User: The target is a PadR family transcriptional regulator from Streptomycetaceae. Its site mixes exposed tyrosines, charged arginines and a glycine-rich loop. How can a 94-residue minibinder satisfy both greasy and charged surfaces?

Target: MEETSAPRAQWLRGVLDMCLLALMAEAPIYGYEMAVRLGEVGLDVADGSIYPALARLRKRQLVEVERRTGGGGPARTYYRPSAAGFQMLRSWTRDWNEFATSIGSIVTRTAGKES

Starting binder: GPKDLVREVSFMIFGALVYLQAIDPDDPAVEEQLEEITLNLKYIARLIKKVPEADMKRVRKLAEDLIKQVEEKAAPYRERFEEAIREVRRALRR

This is the structural model for those sequences.
Amino acid sequence: MEETSAPRAQWLRGVLDMCLLALMAEAPIYGYEMAVRLGEVGLDVADGSIYPALARLRKRQLVEVERRTGGGGPARTYYRPSAAGFQMLRSWTRDWNEFATSIGSIVTRTAGKES
Amino acid sequence: GPKDLVREVSFMIFGALVYLQAIDPDDPAVEEQLEEITLNLKYIARLIKKVPEADMKRVRKLAEDLIKQVEEKAAPYRERFEEAIREVRRALRR
């Protein structure tokens, strides 16, 4: 990874599971589509990162899967949060927002101070 | 576009490899893992048929490596994957 994205790569590794769960909560989604959606907001993930995160979420029973046929092809596995997954997403989102606010109170106030 | 197809094939191959690595006969989720490998293989075969020949060098290498690893690491489940592997091999022969 290039030096311009090194700290974001570290940060993303800590929140990837939350990001995937949030994408699923918007609408059922399959794995490759999650990679595309993250890239659209500037969060490029390595090819090997998403399926391990999905496996973690499935093992913790935070997601449900549904096989859907479409486009004349074999079924695809679509993901959505389980009931526990929605609860976890709310908790993770709250914790992240509090964490980001705390960090921001230190770094953005000192770095971007203007009158 | 063709760049999106190659990326999607690569992504699906990585997905199959992840599930293959996680196979554990004593894991209650083993049937889900086997099914995901099967679905990925069938989807890979369908995508390969659409990949332009100019992009097939990398795709063929990755797909052949995947087949080899499935046959080696999932030997007890060979019959489960036999048809899907045949579909991938057929798609690679175009």
């Amino acid at each position: 990874m290039e030096e311009t994205s090194a700290p974001r790569a570290q940060w993303l590794r800590g929140v990837l599971d939350m990001c995937l769960l949030a994408l699923m909560a918007e609408a059922p989604i399959y794995g490759y589509e999650m990679a595309v959606r993250l890239g659209e907001v500037g969060l490029d993930v390595a090819d090997g990162s998403i399926y391990p995160a999905l496996a973690r979420l499935r093992k913790r029973q935070l997601v449900e899967v549904e096989r859907r046929t479409g486009g004349g092809g074999p079924a695809r596995t679509y993901y959505r949060p389980s009931a526990a997954g929605f609860q976890m997403l709310r908790s993770w989102t709250r914790d992240w927002n509090e964490f980001a606010t705390s960090i921001g109170s230190i770094v953005t106030r000192t770095a971007g101070k203007e009158s | 576009g063709p760049k999106d197809l190659v990326r999607e094939v690569s992504f699906m191959i990585f997905g199959a490899l992840v599930y293959l690595q996680a196979i554990d006969p004593d894991d209650p989720a083993v049937e889900e893992q086997l099914e995901e490998i099967t679905l990925n293989l069938k989807y890979i075969a369908r995508l390969i048929k659409k990949v332009p020949e100019a992009d097939m060098k990398r795709v063929r290498k990755l797909a052949e490596d995947l087949i080899k690893q499935v046959e080696e690491k999932a030997a007890p489940y060979r019959e489960r994957f036999e048809e899907a592997i045949r579909e991938v091999r057929r798609a690679l022969r175009r």

Expert: All structures and binding effects here are computed, not measured. Initially, binder helix 1 lies against the target's Tyr32 and Tyr51, while helix 2 meets its Arg58, Arg67 and Pro74. Each mutant is compared with the template, the best design so far.

User: Does D4E with F14Y favour binding or disfavour it?

Expert: Disfavours it, by prediction. In the template's helix 1, Asp4 makes a backbone hydrogen bond to target Tyr32, and Phe14 rests on target Asp47. The mutant has no reliable pose, so the cause is unclear.

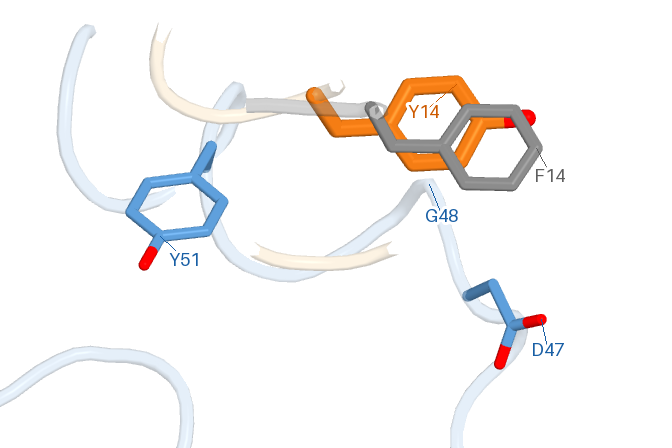
F14Y beside target Asp47, Gly48 and Tyr51, with the old side chain gray, the new orange and target residues blue. Throughout, dashed lines are the polar contacts of just the one model drawn; the text counts only contacts that most of the models share.

User: Assume Y19P, E36D, L39A and Y43E are introduced. Is binding predicted to drop?

Expert: Yes, sharply. The template's Tyr19, Glu36 and Tyr43 all make polar contacts with target arginines. The mutant cannot be placed confidently, but disturbing those contacts and putting proline into helix 1 may both hurt.

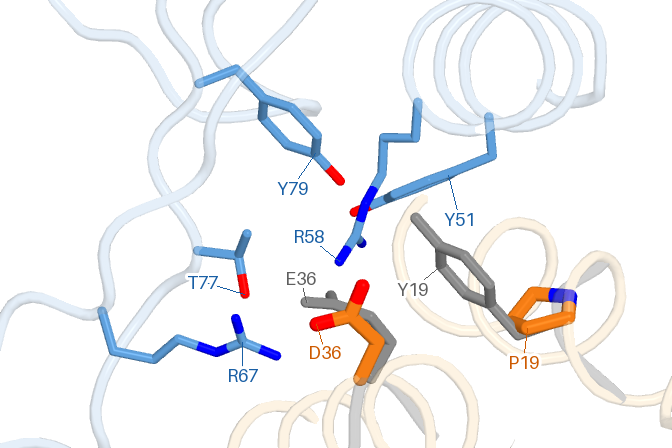
E36D and Y19P laid onto the template's pose, near target Tyr51, Arg58 and Arg67.

User: F14Y with E36V: keep or toss?

Expert: Toss; predicted binding worsens. Valine cannot reproduce the salt bridges from binder Glu36, in helix 2, to target Arg58 and Arg67, though no dependable pose shows what happens instead.

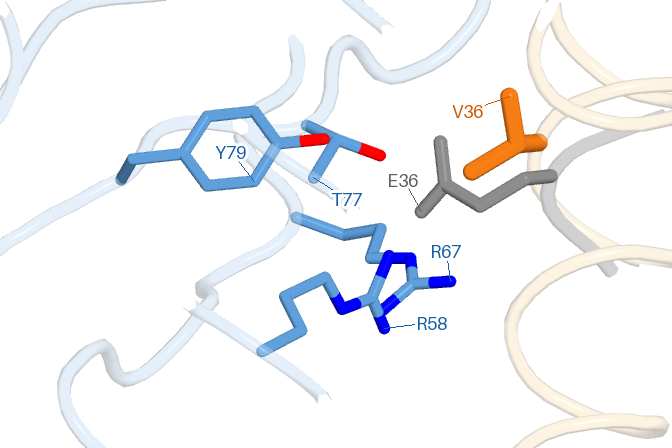
E36V overlaid on the template's pose, near target Arg58, Arg67 and Thr77.

User: Claim: the F11K, F14R mutant binds better than the template. Agree or disagree?

Expert: Disagree; it is predicted to bind far worse. Binder Phe11 nestles among target Gly31, Tyr32, Ala35, Ile50 and Tyr51. The mutant's placement is uncertain, but a charge probably suits that largely nonpolar patch poorly.

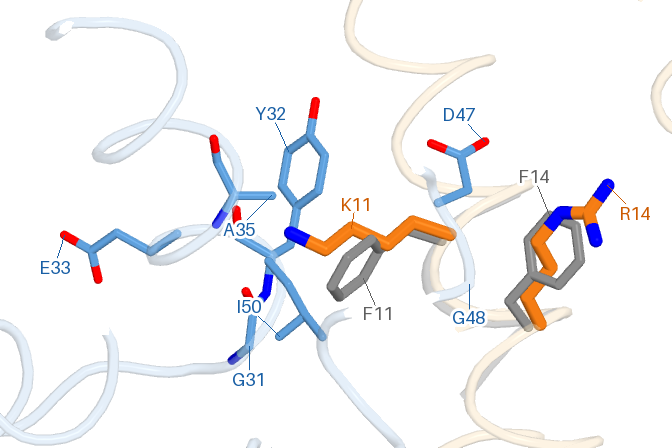
F11K and F14R laid onto the template's pose, near target Tyr32, Ala35 and Asp47.

User: Do F14Y, Y19E, Q33I and L39I favour binding or disfavour it?

Expert: They strongly favour it in the prediction, and this becomes the template. Binder Tyr19 lies on target Tyr51 and hydrogen-bonds to Arg58 and Tyr79; its replacement, Glu19, forms salt bridges with target Arg58 and Arg67, plausibly a better match for their charge. Binder Ile39 sits against target Thr69 and Ala75, where leucine makes only glancing contact. Binder Ile33 grazes target Arg67, and Tyr14 has no stable partner.

The pose also shifts: binder Glu8 and Met12 reach target Tyr30, and binder Val9 meets target Pro74, while binder Arg7 leaves target Tyr32. No single mutation can take the credit.

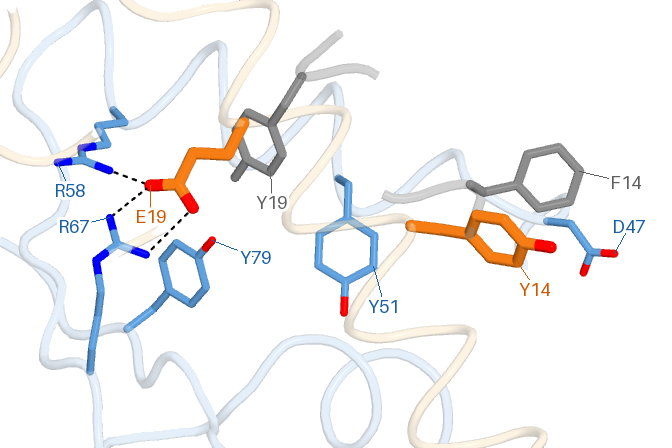
Y19E and F14Y with target Asp47, Tyr51, Arg58 and Arg67.

User: Assume E8W, M12L, E19D and E36Q are introduced. Is binding predicted to drop?

Expert: Yes. The binder loses salt bridges from Glu8 to target Arg76, from Glu19 to target Arg58 and Arg67, and from Glu36 to target Arg67. Aspartate keeps the charge but may be too short. In the shifted pose, binder Trp8 covers target Tyr30, Tyr32 and Pro74, apparently without compensating.

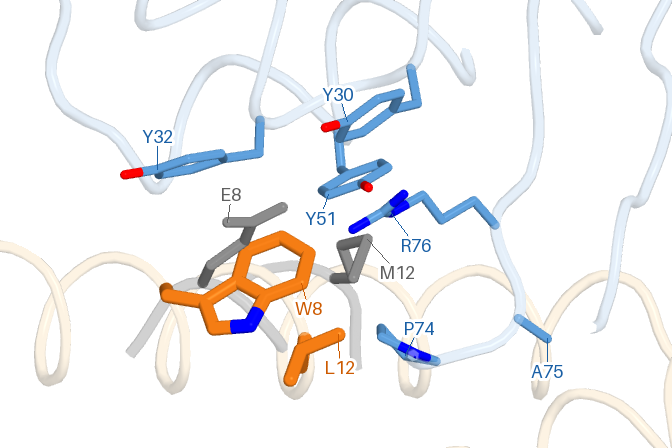
E8W and M12L with target Tyr30, Tyr32, Pro74 and Arg76.

User: M12Q, E32Q, I39V and R46S: keep or toss?

Expert: Either; predicted binding is about level, so the template stays. Binder Gln12 adds hydrogen bonds to target Tyr51 and the Tyr32 backbone. These may offset losses in helix 2, where Gln32 trades a salt bridge with target Arg67 for a hydrogen bond and Val39 hardly reaches target Ala75.

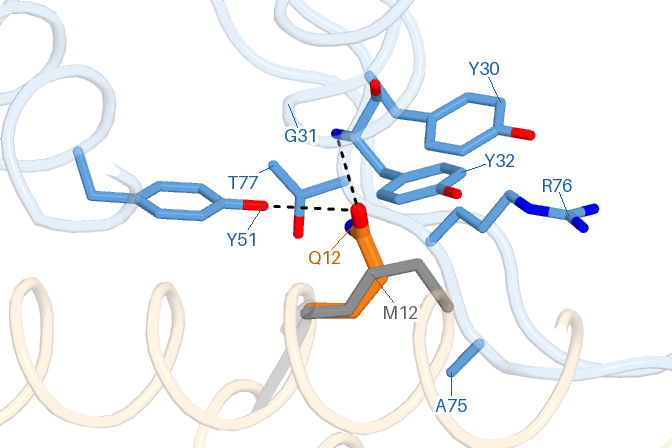
M12Q with target Tyr30, Tyr32 and Tyr51.

User: Claim: E8D, F11I, N40E and Y43W improve on the template. Agree or disagree?

Expert: Disagree; modelled binding is much worse. The template's Glu8 and Phe11 hold target tyrosines, while its Asn40 and Tyr43 hold the target loop around Pro74. Both patches change at once, and no trustworthy pose separates the effects.

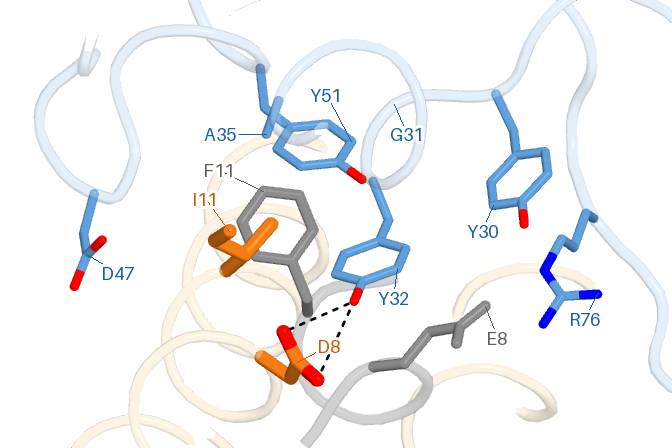
F11I and E8D with target Tyr30, Tyr32, Tyr51 and Arg76.

User: Does A29Y with I33Q favour binding or disfavour it?

Expert: It heavily disfavours predicted binding. Neither helix 2 position does more than brush the target, before or after, so local contacts don't explain it. Farther away, binder Glu8 and Met12 lose target Tyr30, and binder Val9 loses target Pro74, suggesting an indirect effect.

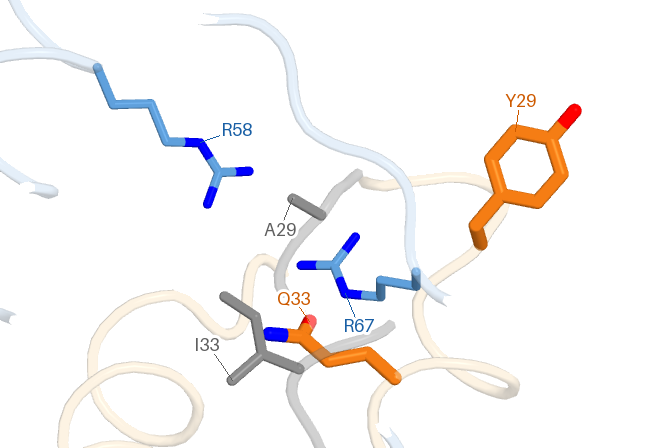
I33Q and A29Y with target Arg58 and Arg67.

User: Assume E36V and D55L are introduced. Is binding predicted to drop?

Expert: No, it's predicted to rise, and both join the template. Binder Val36 gives up glutamate's salt bridge to target Arg67 and hydrogen bond to Thr77, and nestles against target Arg67 and Ala75. Binder Leu55, in helix 3, has no stable target contact but may contribute indirectly. E36V fares worse earlier, alongside F14Y; perhaps the acid is dispensable now that binder Glu19 pairs with the arginines.

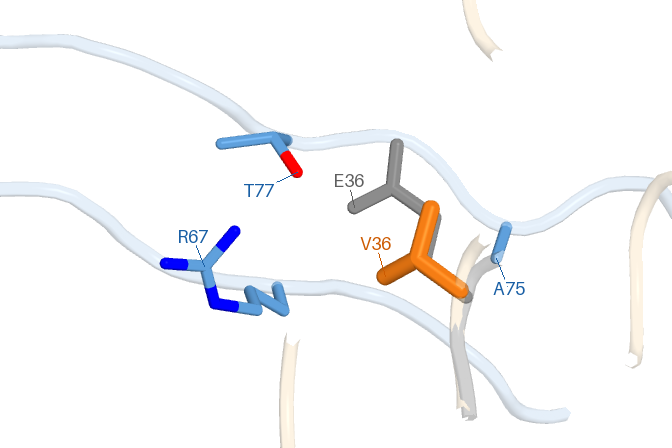
E36V with target Arg67, Ala75 and Thr77.

User: F11V, M12I, I33V and R46V: keep or toss?

Expert: Toss; computed binding falls steeply. Binder position 11 loses target Tyr51, position 12 loses target Tyr30 and Arg76, and position 46 loses its hydrogen bond to the target's Gly72 backbone. Binder Glu8 also loses its polar contacts. The shorter, branched side chains probably lack reach, and new packing by binder Tyr14 is no rescue.

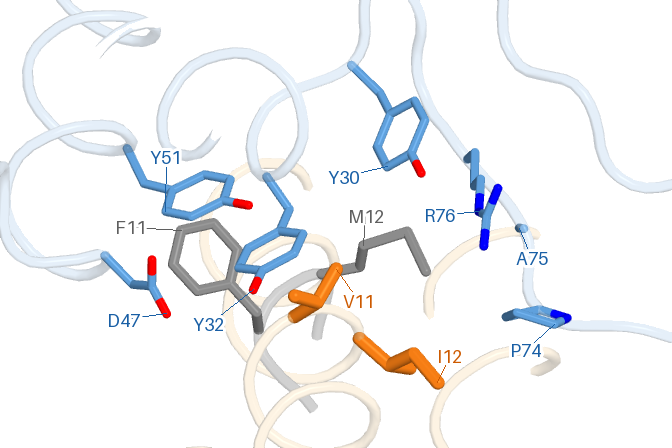
F11V and M12I with target Tyr30, Tyr32, Tyr51 and Pro74.

User: Claim: E8Y, I33V, N40I and Y43R make a better binder. Agree or disagree?

Expert: Disagree; expected binding is far weaker. No reliable pose emerges, but tyrosine cannot replace binder Glu8's salt bridge to target Arg76, and isoleucine's side chain cannot copy binder Asn40's hydrogen bond to the target's Ala75 backbone.

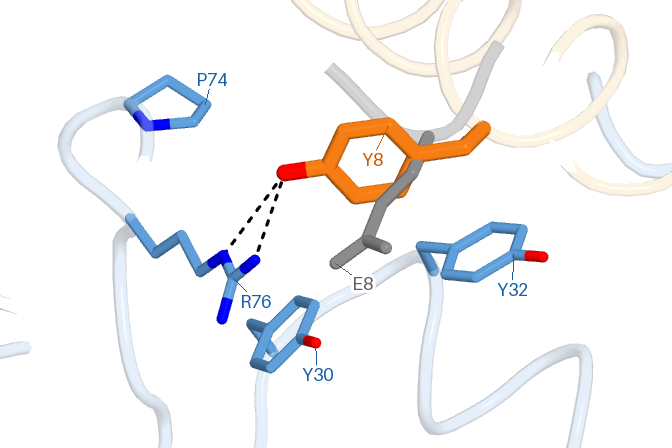
E8Y with target Tyr30, Tyr32, Pro74 and Arg76.

User: Do F11N, E19W, I39Y and Y43W favour binding or disfavour it?

Expert: They greatly disfavour it, by prediction. The binder loses Phe11's ring and Glu19's charge, and gains bulk facing the target loop. Any of these could matter, since the mutant's placement is uncertain.

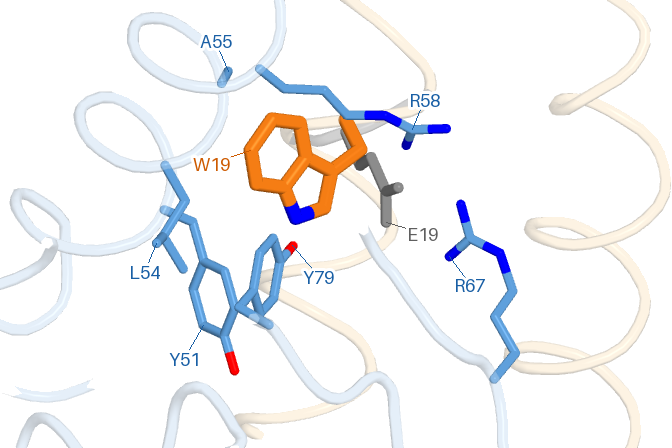
E19W laid onto the template's pose, near target Tyr51, Arg58 and Arg67.

User: Assume V18A and E35D are introduced. Is binding predicted to drop?

Expert: Yes, it is. Binder Val18 spans target Tyr51 and Pro52, whereas alanine reaches only Tyr51. Binder position 35 has no lasting contact either way, so lost nonpolar packing is the likelier cause.

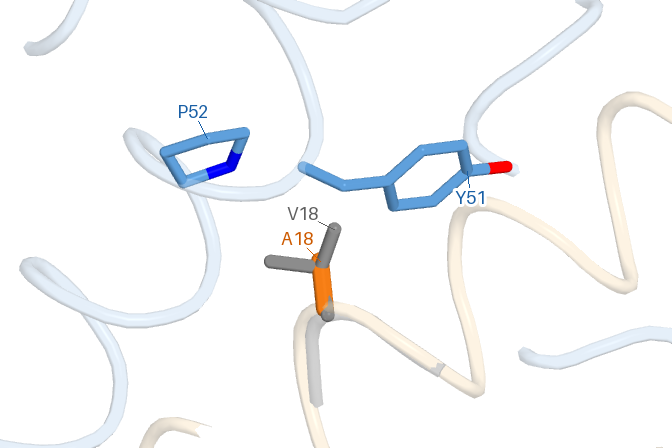
V18A with target Tyr51 and Pro52.

User: D4E with V70I: keep or toss?

Expert: Either; predicted binding is essentially unchanged, and the template stays. Binder positions 4, in helix 1, and 70, in helix 3, make no stable target contact before or after.

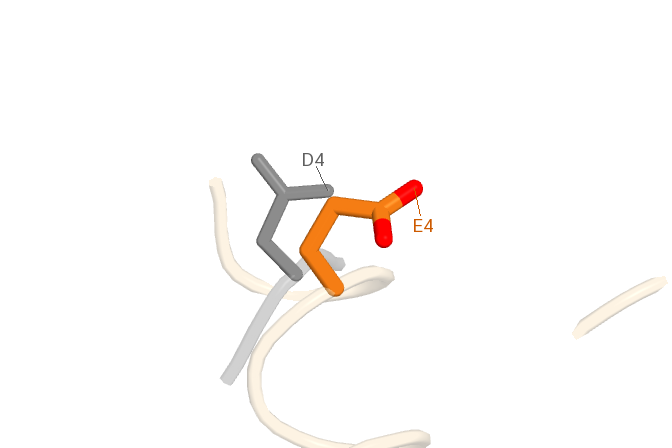
D4E, with no target residue close enough to draw.

User: Claim: E64R with V70I beats the template. Agree or disagree?

Expert: Disagree; modelled binding is about equal, so neither is carried forward. Both sit in binder helix 3, off the interface, which may be why even a charge reversal is tolerated.

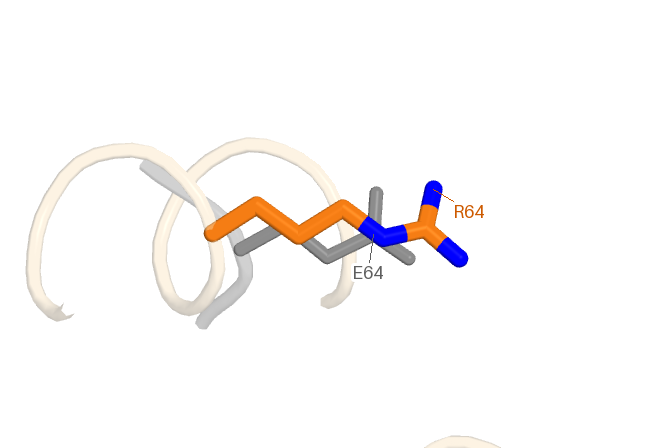
E64R, with no target residue near enough to show.

User: Does V18A with V30F favour binding or disfavour it?

Expert: Disfavours it, as computed. Binder Ala18 loses target Pro52 and only skims Tyr51, while binder position 30 stays off the interface. Both mutants carrying V18A fare worse, which points to valine's packing, though neither isolates it.

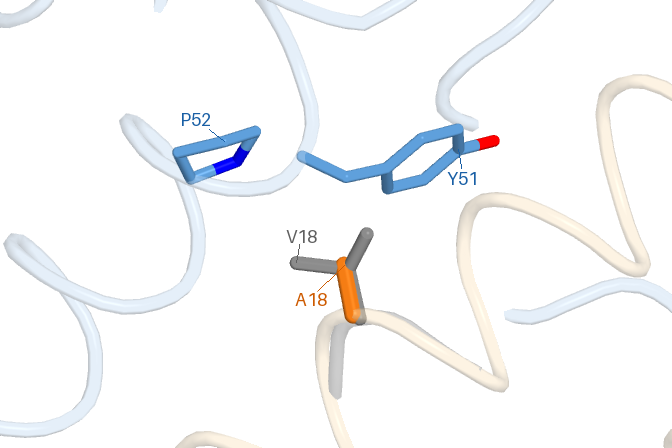
V18A beside target Tyr51 and Pro52.

User: Assume E19A and V36I are introduced. Is binding predicted to drop?

Expert: Yes, by a lot. Binder Ile36 keeps valine's contacts with target Arg67 and Ala75, but Ala19 forfeits the salt bridges to target Arg58 and Arg67. The missing charge pairing is the likely reason.

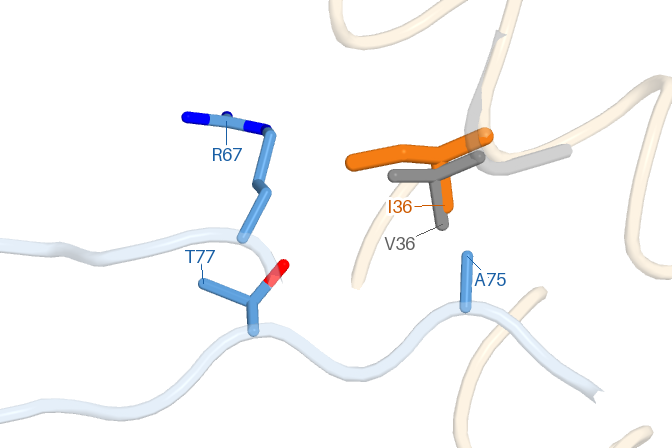
V36I with target Arg67, Ala75 and Thr77.

User: E32K with I39M: keep or toss?

Expert: Toss; predicted binding worsens. Binder Lys32 replaces a salt bridge to target Arg67 with a like charge, which probably repels it. Binder Met39 keeps target Thr69 but loses Ala75, and binder Arg46 lets go of target Gly72.

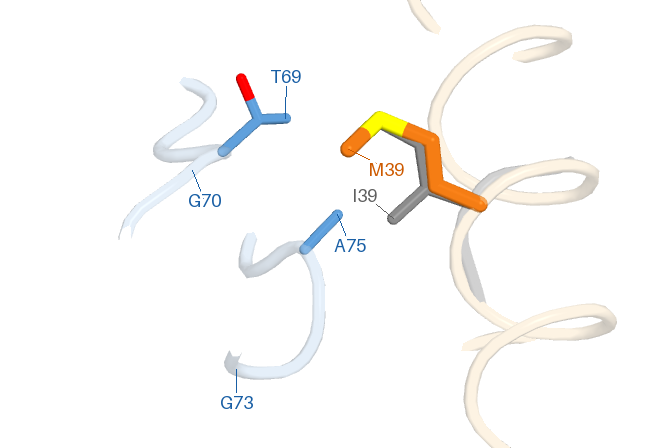
I39M with target Thr69, Gly73 and Ala75.

User: Which design is best overall, and what does this target want?

Expert: The design carrying F14Y, Y19E, Q33I, E36V, L39I and D55L has a confidently modelled interface and is predicted to bind far better than the start.

Final binder: GPKDLVREVSFMIYGALVELQAIDPDDPAVEEILEVITINLKYIARLIKKVPEALMKRVRKLAEDLIKQVEEKAAPYRERFEEAIREVRRALRR

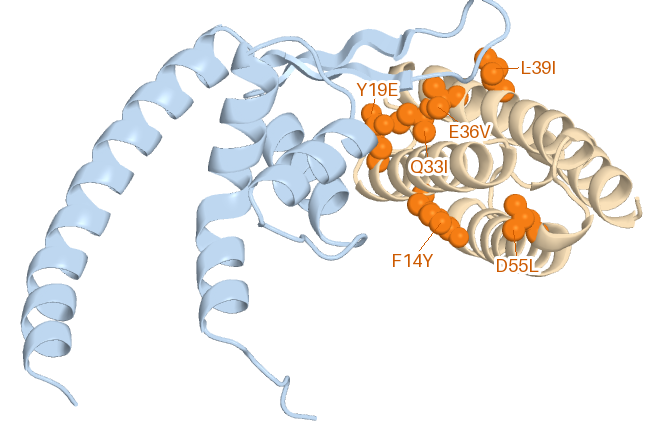
The final complex, with the target pale blue, the binder pale orange and side chains that differ from the start as orange spheres.

The predictions favour glutamates facing the target's arginines: binder Glu19 with Arg58 and Arg67, binder Glu32 with Arg67, and binder Glu8 with Arg76. Along helix 1, they favour nonpolar side chains large enough to reach the target's tyrosines: aromatic Phe11, Val18 and long Met12, where glutamine also seems tolerated.

On helix 2, they favour branched nonpolar Val36 and Ile39 around target Ala75, with binder Tyr43 against target Pro74, and binder Asn40 and Arg46 hydrogen-bonding to the loop's backbone. Binder Ala29 and Ile33 seem worth retaining despite their scant contact.

Since the mutations come in groups, these preferences are inferences. The predictions argue against removing or shortening the binder's acids at 8 and 19, replacing the ring at 11, shrinking 18, or putting a positive charge at 32.